Scientist: The target is a death-on-curing family toxin from an alphaproteobacterial type II toxin-antitoxin system, and the binder is an antibody Fv.

Target: MAIKGRTGILSEAGLQSALDRPYSGYYRPIYAKAAALVESLTQNHGFLDGNKRTAVALMFLMLHRSRYSLGSNDDEIERMVIAAATGDMRFEALKAWFKASIMSFDEIFDGQDG

Starting design: VH: QVQLVQSGAEVKKPGSSVKVSCKASGGIKSNYVISWVRQAPGQGLEWMGWIRIKSGTTNYAQKFQGRVIITADESSNTAYMELNSLKSEDTAVYYCAKVRNFLDLVELRVRFSAMDIWGQGTMVTVSS VL: DIVLTQTPLSLPVSLGDQASISCRSSQSLDDSYGGTQLHWYLQKPGQSPKLLIYKASNRASGVPDRFSGSGSGTDFTLKISRVEAEDLGVYFCSQTDRNFVFTFGAGTKLELK

How does it sit?

Colleague: Every structure and binding change here is a computer prediction, with nothing measured in a lab. Numbering is sequential along each chain, and residues without a VH or VL label belong to the target.

CDR-H3 lies along a largely hydrophobic patch, with VH L103 on F105, VH L108 on H64, VH R109 on F60, and VH V110 on L70 and I108. VH R109, VH R111 and VL R98 form salt bridges with D74, while VH K54 pairs with E107.

Scientist: Does VH R109→Y, replacing the arginine on F60 and D74, reduce predicted affinity?

Colleague: Yes, it reduces it, and no reliable pose emerges. Tyrosine could pack against F60 but offers D74 no positive charge, which may be the cost. The starting design remains the parent.

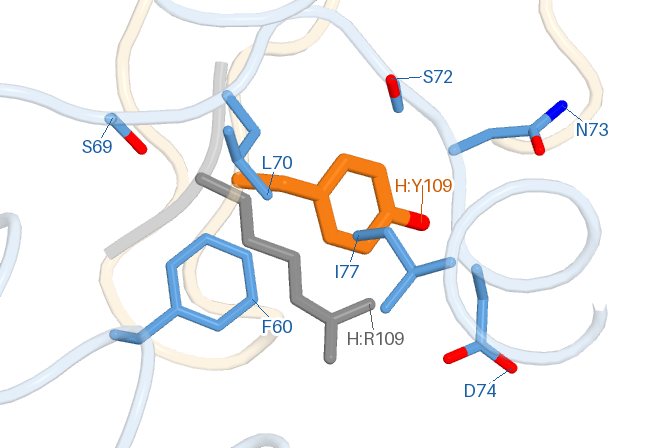
VH R109→Y, with the old side chain gray, the new one orange, and target residues including F60 and D74 blue. These views use one predicted model apiece and draw its polar contacts as dashes; the description keeps to bonds found in a majority of the models.

Scientist: With VH R109→T at that same contact, is the variant predicted to bind less or more avidly?

Colleague: Less avidly, and its placement is uncertain. Threonine is neutral and probably too short to span F60 and D74. Arginine stays.

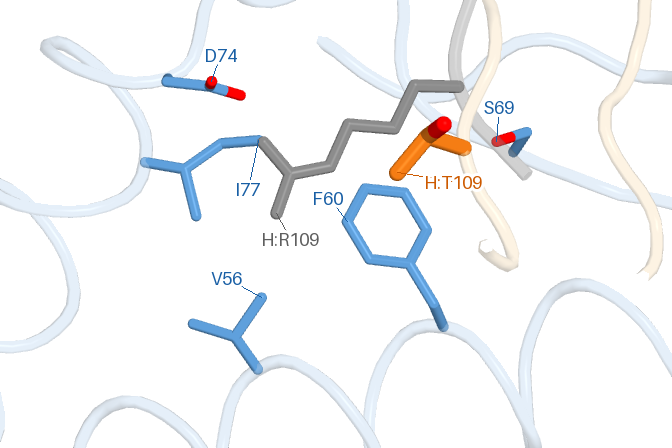
VH R109→T near target V56, F60 and D74.

Scientist: How do VL G34→V and VL A56→V, at positions without steady target contact, change affinity?

Colleague: They are predicted to raise it, and both enter the parent. Neither valine makes steady contact, but VH R52 gains packing and a hydrogen bond to the G71 backbone, and VH V110 reaches M103. The effect may come through loop shape, and neither substitution can be credited alone.

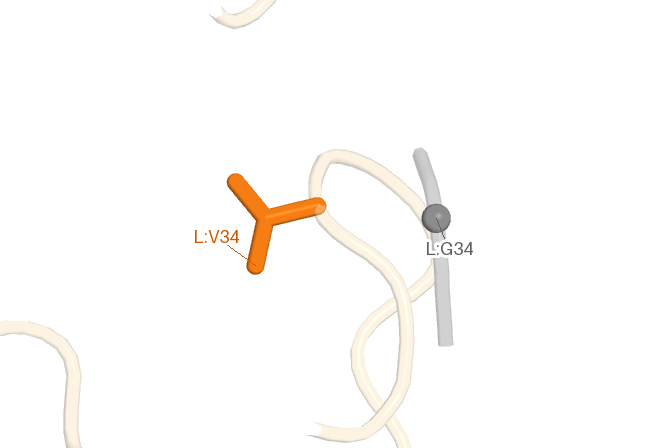
VL G34→V, with no target residue near enough to draw.

Scientist: VL F100 rests against S72 and N73. Does VL F100→P reduce predicted affinity?

Colleague: No, it leaves it about as is, so the parent stands. Proline only grazes N73, while VH T57 gains a hydrogen bond to E76 and VH N31 moves from E107 to M103. The ring may contribute little, or those gains may compensate.

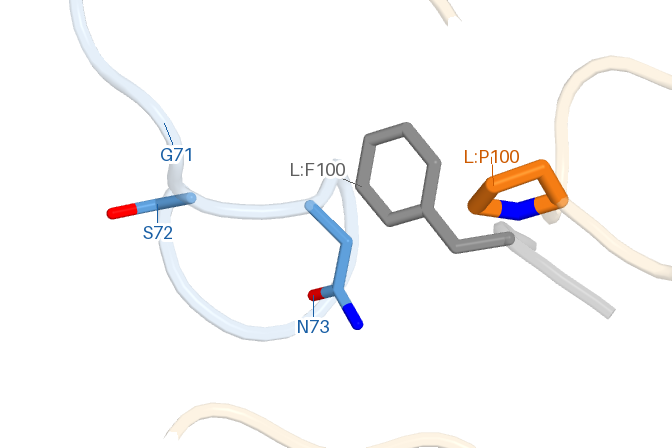
VL F100→P beside target G71, S72 and N73.

Scientist: VH S55 touches A100, and VH R111 now just brushes D74. With VH S55→G and VH R111→P, is modelled binding less or more avid?

Colleague: Far less avid, with no dependable pose, so both are dropped. Proline removes a charge and could distort CDR-H3, while glycine could loosen CDR-H2. Either might be responsible.

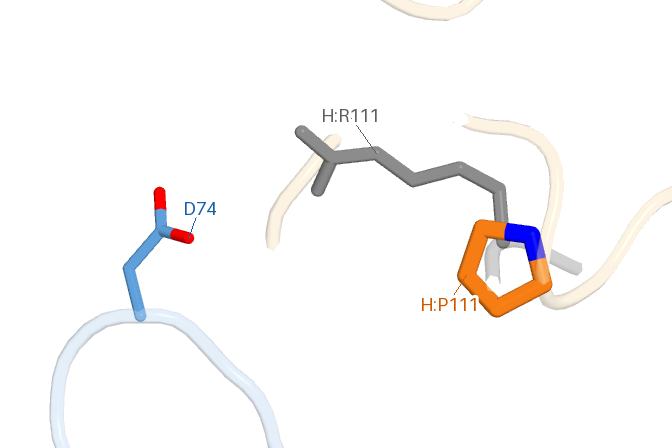
VH R111→P near target D74, with the variant laid onto the parent's pose.

Scientist: VL Q37 has no steady target contact. How does VL Q37→N change affinity?

Colleague: It is expected to raise it, and this becomes the parent. The asparagine makes no steady contact either. VH T57 gains a hydrogen bond to E76, and VH N101 one to the I108 backbone, while VH V110 leaves M103 and VL F100 leaves S72. The shorter side chain may let neighbouring loops settle differently.

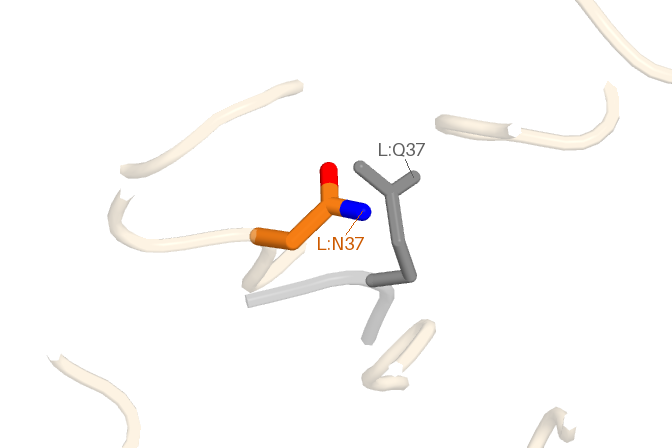
VL Q37→N, with no target residue within drawing range.

Scientist: Besides that bond, VH N101 packs against I108 and bonds to Q112 through its own backbone. Does VH N101→Q reduce predicted affinity?

Colleague: No, it raises it, and glutamine is kept. The Q112 bond survives, the I108 contacts go, and the pose shifts. VH N31 now bonds to the E107 backbone, and VL R98 adds packing and a backbone-to-backbone bond with D74. These gains may outweigh contacts lost by VH K29, VH T57 and VH R100.

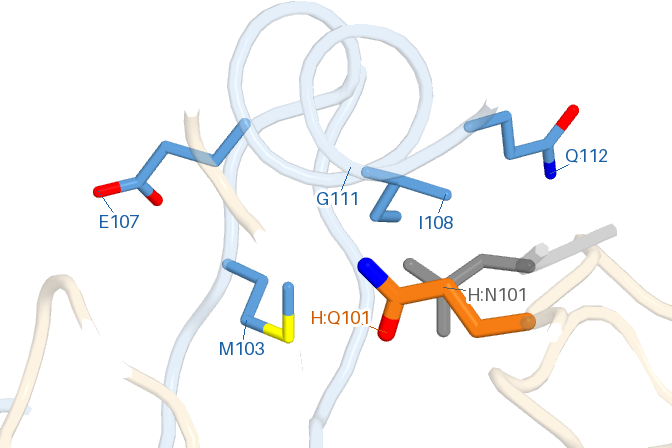
VH N101→Q near target I108, G111 and Q112.

Scientist: VH L105 lacks steady contact, while VH R109 still holds F60 and D74. With VH L105→F and VH R109→Y, is predicted binding less or more avid?

Colleague: Far less avid, without a trustworthy pose, and neither is kept. That fits the earlier tyrosine result, though the phenylalanine's share is unknown.

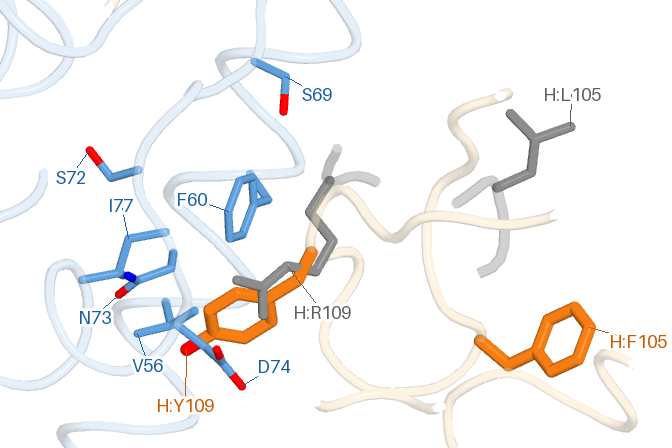
VH R109→Y and VH L105→F, with target F60, D74 and I77.

Scientist: How does VH R109→S alone, at the same site, change affinity?

Colleague: It lowers it sharply in the prediction, leaving the pose unresolved and the parent unchanged. Large and small neutral replacements all fare worse, suggesting that arginine's charge and reach matter.

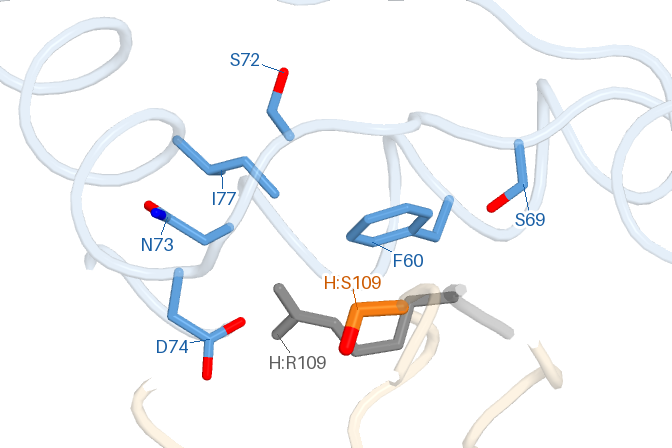
VH R109→S near target F60, S69 and D74.

Scientist: VH L103 nestles against F105, I108 and F109. Does VH L103→P reduce predicted affinity?

Colleague: Yes, it reduces it, so leucine stays. Proline touches F109 and Q112 in a shifted pose, where VH L108 loses F60 and L61, and VH E107 approaches the like-charged D74. Leucine probably fills this hydrophobic patch better, without constraining the backbone.

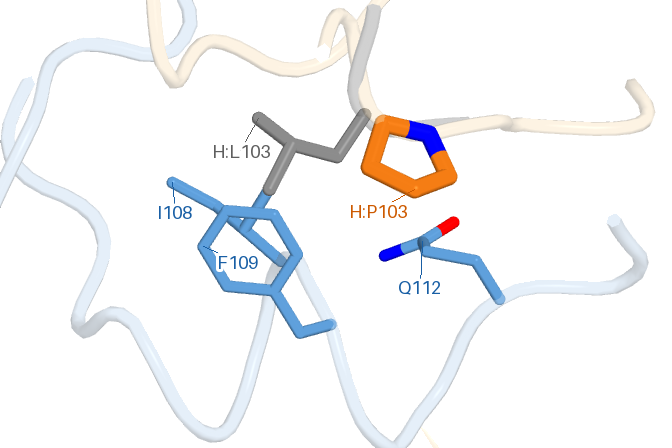
VH L103→P near target I108, F109 and Q112, with the parent laid onto the new pose.

Scientist: VH S30 hydrogen-bonds to D110, and the VH Q101 backbone to Q112. With VH S30→T and VH Q101→E, is computed binding less or more avid?

Colleague: Far less avid, and both are discarded. Threonine loses D110, and glutamate merely skims M103 and I108. VH N31 trades the E107 backbone for its side chain. A negative charge may suit this acidic stretch poorly, but the substitutions aren't separated.

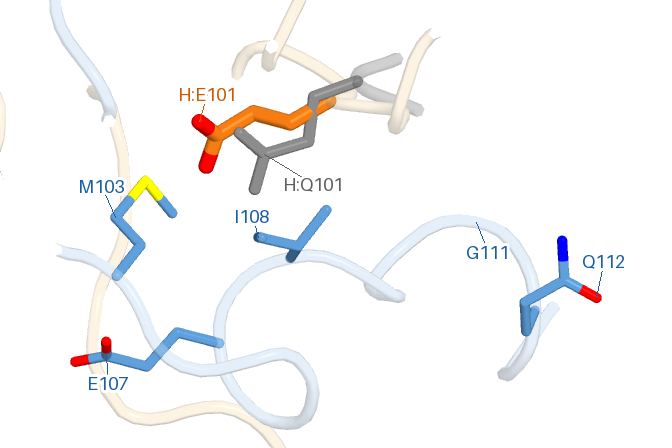
VH Q101→E near target M103, E107, I108 and Q112.

Scientist: VH Y32 grazes G111, and VH V110 sits on L70 and I108. How do VH Y32→D and VH V110→I change affinity?

Colleague: They are predicted to lower it, so the parent stands. The pose shifts, aspartate makes no steady contact, and isoleucine keeps I108 but exchanges L70 for S69 and M103. Extra bulk or added negative charge could be responsible.

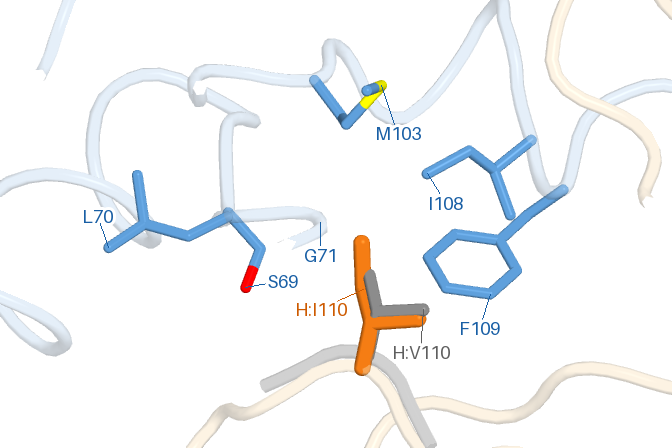
VH V110→I among target S69, L70, M103 and I108.

Scientist: Does VH S30→T, at the D110 contact, reduce predicted affinity when paired with VH A114→G, which replaces a residue without steady contact?

Colleague: Yes, greatly, and neither is kept. Threonine packs against D110 and bonds to its backbone, glycine makes no steady contact, and VH N31 loses its bond to the E107 backbone. Both variants with this threonine fare badly, which makes it suspect, though neither isolates it.

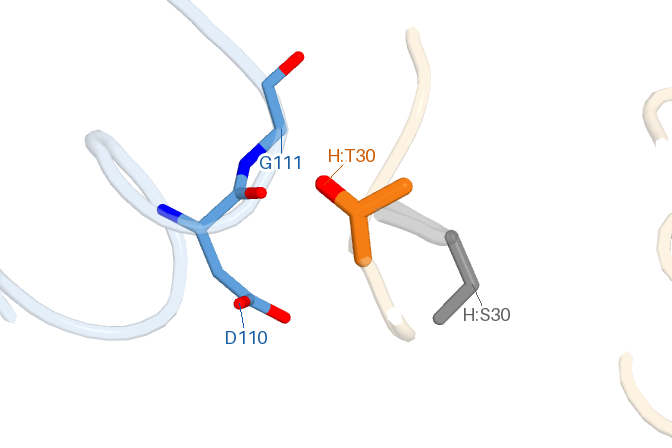
VH S30→T beside target D110 and G111.

Scientist: In this parent VH K54 has no steady contact, and VH F102 brushes Q112. With VH K54→D and VH F102→G, is modelled binding less or more avid?

Colleague: Far less avid, so both are dropped. The pose shifts, glycine only skims F105, E107 and F109, VH L108 loses L61, and VL N99 loses its backbone bond to N73. A floppier CDR-H3 or an acid near an acidic surface might explain it.

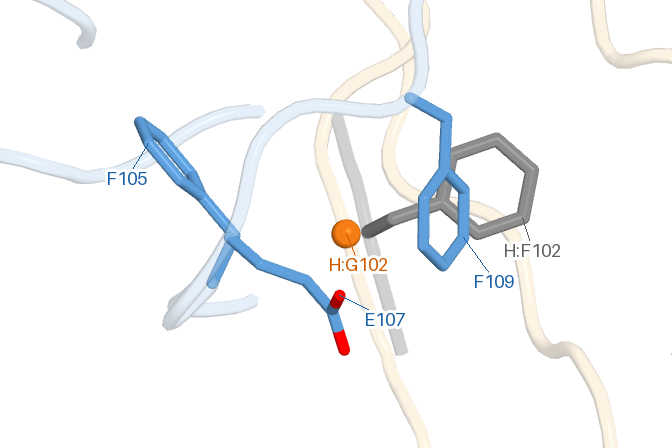
VH F102→G near target F105, E107 and F109, with the parent laid onto the new pose.

Scientist: At those D110 and Q112 contacts, how do VH S30→R and VH F102→Y change affinity?

Colleague: They are expected to raise it, and both are carried forward. Arginine packs against D110 in place of serine's hydrogen bonds, and tyrosine rests more fully on Q112. Positive charge near acidic residues or better aromatic packing could help. VH R111 regains its D74 salt bridge, but several weaker variants regain it too, so that alone is no explanation.

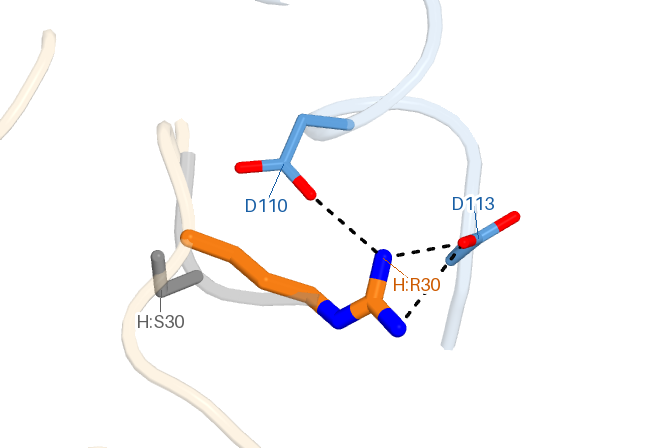
VH S30→R beside target D110 and D113.

Scientist: VL R98 meets D74 through packing, a backbone bond and a salt bridge. Does VL R98→L reduce predicted affinity?

Colleague: Yes, it reduces it, and arginine stays. Leucine preserves the packing and backbone bond, so the missing salt bridge is the likely cost.

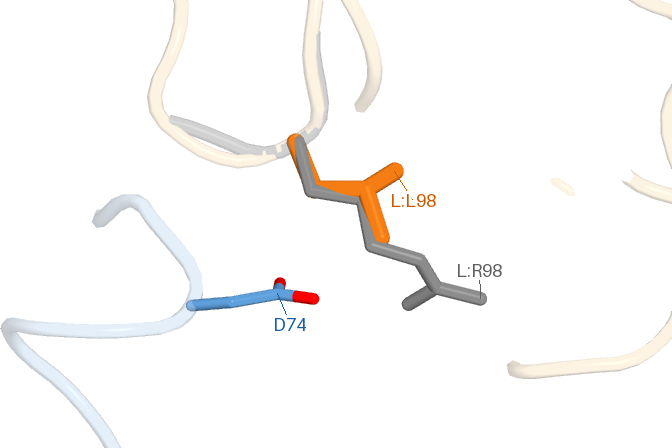
VL R98→L beside target D74.

Scientist: Which design comes out best overall?

Colleague: The one carrying VH S30→R, VH N101→Q, VH F102→Y, VL G34→V, VL Q37→N and VL A56→V. It is predicted to bind far better than the start, with a confidently modelled interface.

Final design: VH: QVQLVQSGAEVKKPGSSVKVSCKASGGIKRNYVISWVRQAPGQGLEWMGWIRIKSGTTNYAQKFQGRVIITADESSNTAYMELNSLKSEDTAVYYCAKVRQYLDLVELRVRFSAMDIWGQGTMVTVSS VL: DIVLTQTPLSLPVSLGDQASISCRSSQSLDDSYVGTNLHWYLQKPGQSPKLLIYKVSNRASGVPDRFSGSGSGTDFTLKISRVEAEDLGVYFCSQTDRNFVFTFGAGTKLELK

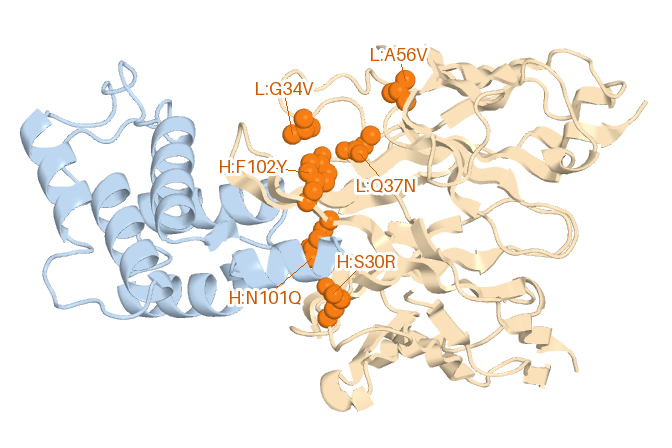
The final complex, with the target pale blue, the binder pale orange, and side chains that differ from the start as orange spheres.

Scientist: What does this target want from a binder?

Colleague: The predictions favor arginines around D74, most clearly VH R109 and VL R98, with VH R111 alongside. They favor aliphatic side chains on the hydrophobic surface: VH L103 on F105 and F109 and, with less direct evidence, VH L108 on F60 and L61 and VH V110 on L70 and I108.

Along the edge from D110 to Q112, they favor neutral VH Q101 and, as a pair, basic VH R30 with aromatic VH Y102. VL substitutions outside the contact surface can also help. They disfavor neutral replacements for the arginines at D74 and proline at the CDR-H3 contacts tried. On the evidence of paired substitutions only, they also disfavor glycine in that loop, threonine at VH position 30, and new acidic residues near this already acidic site.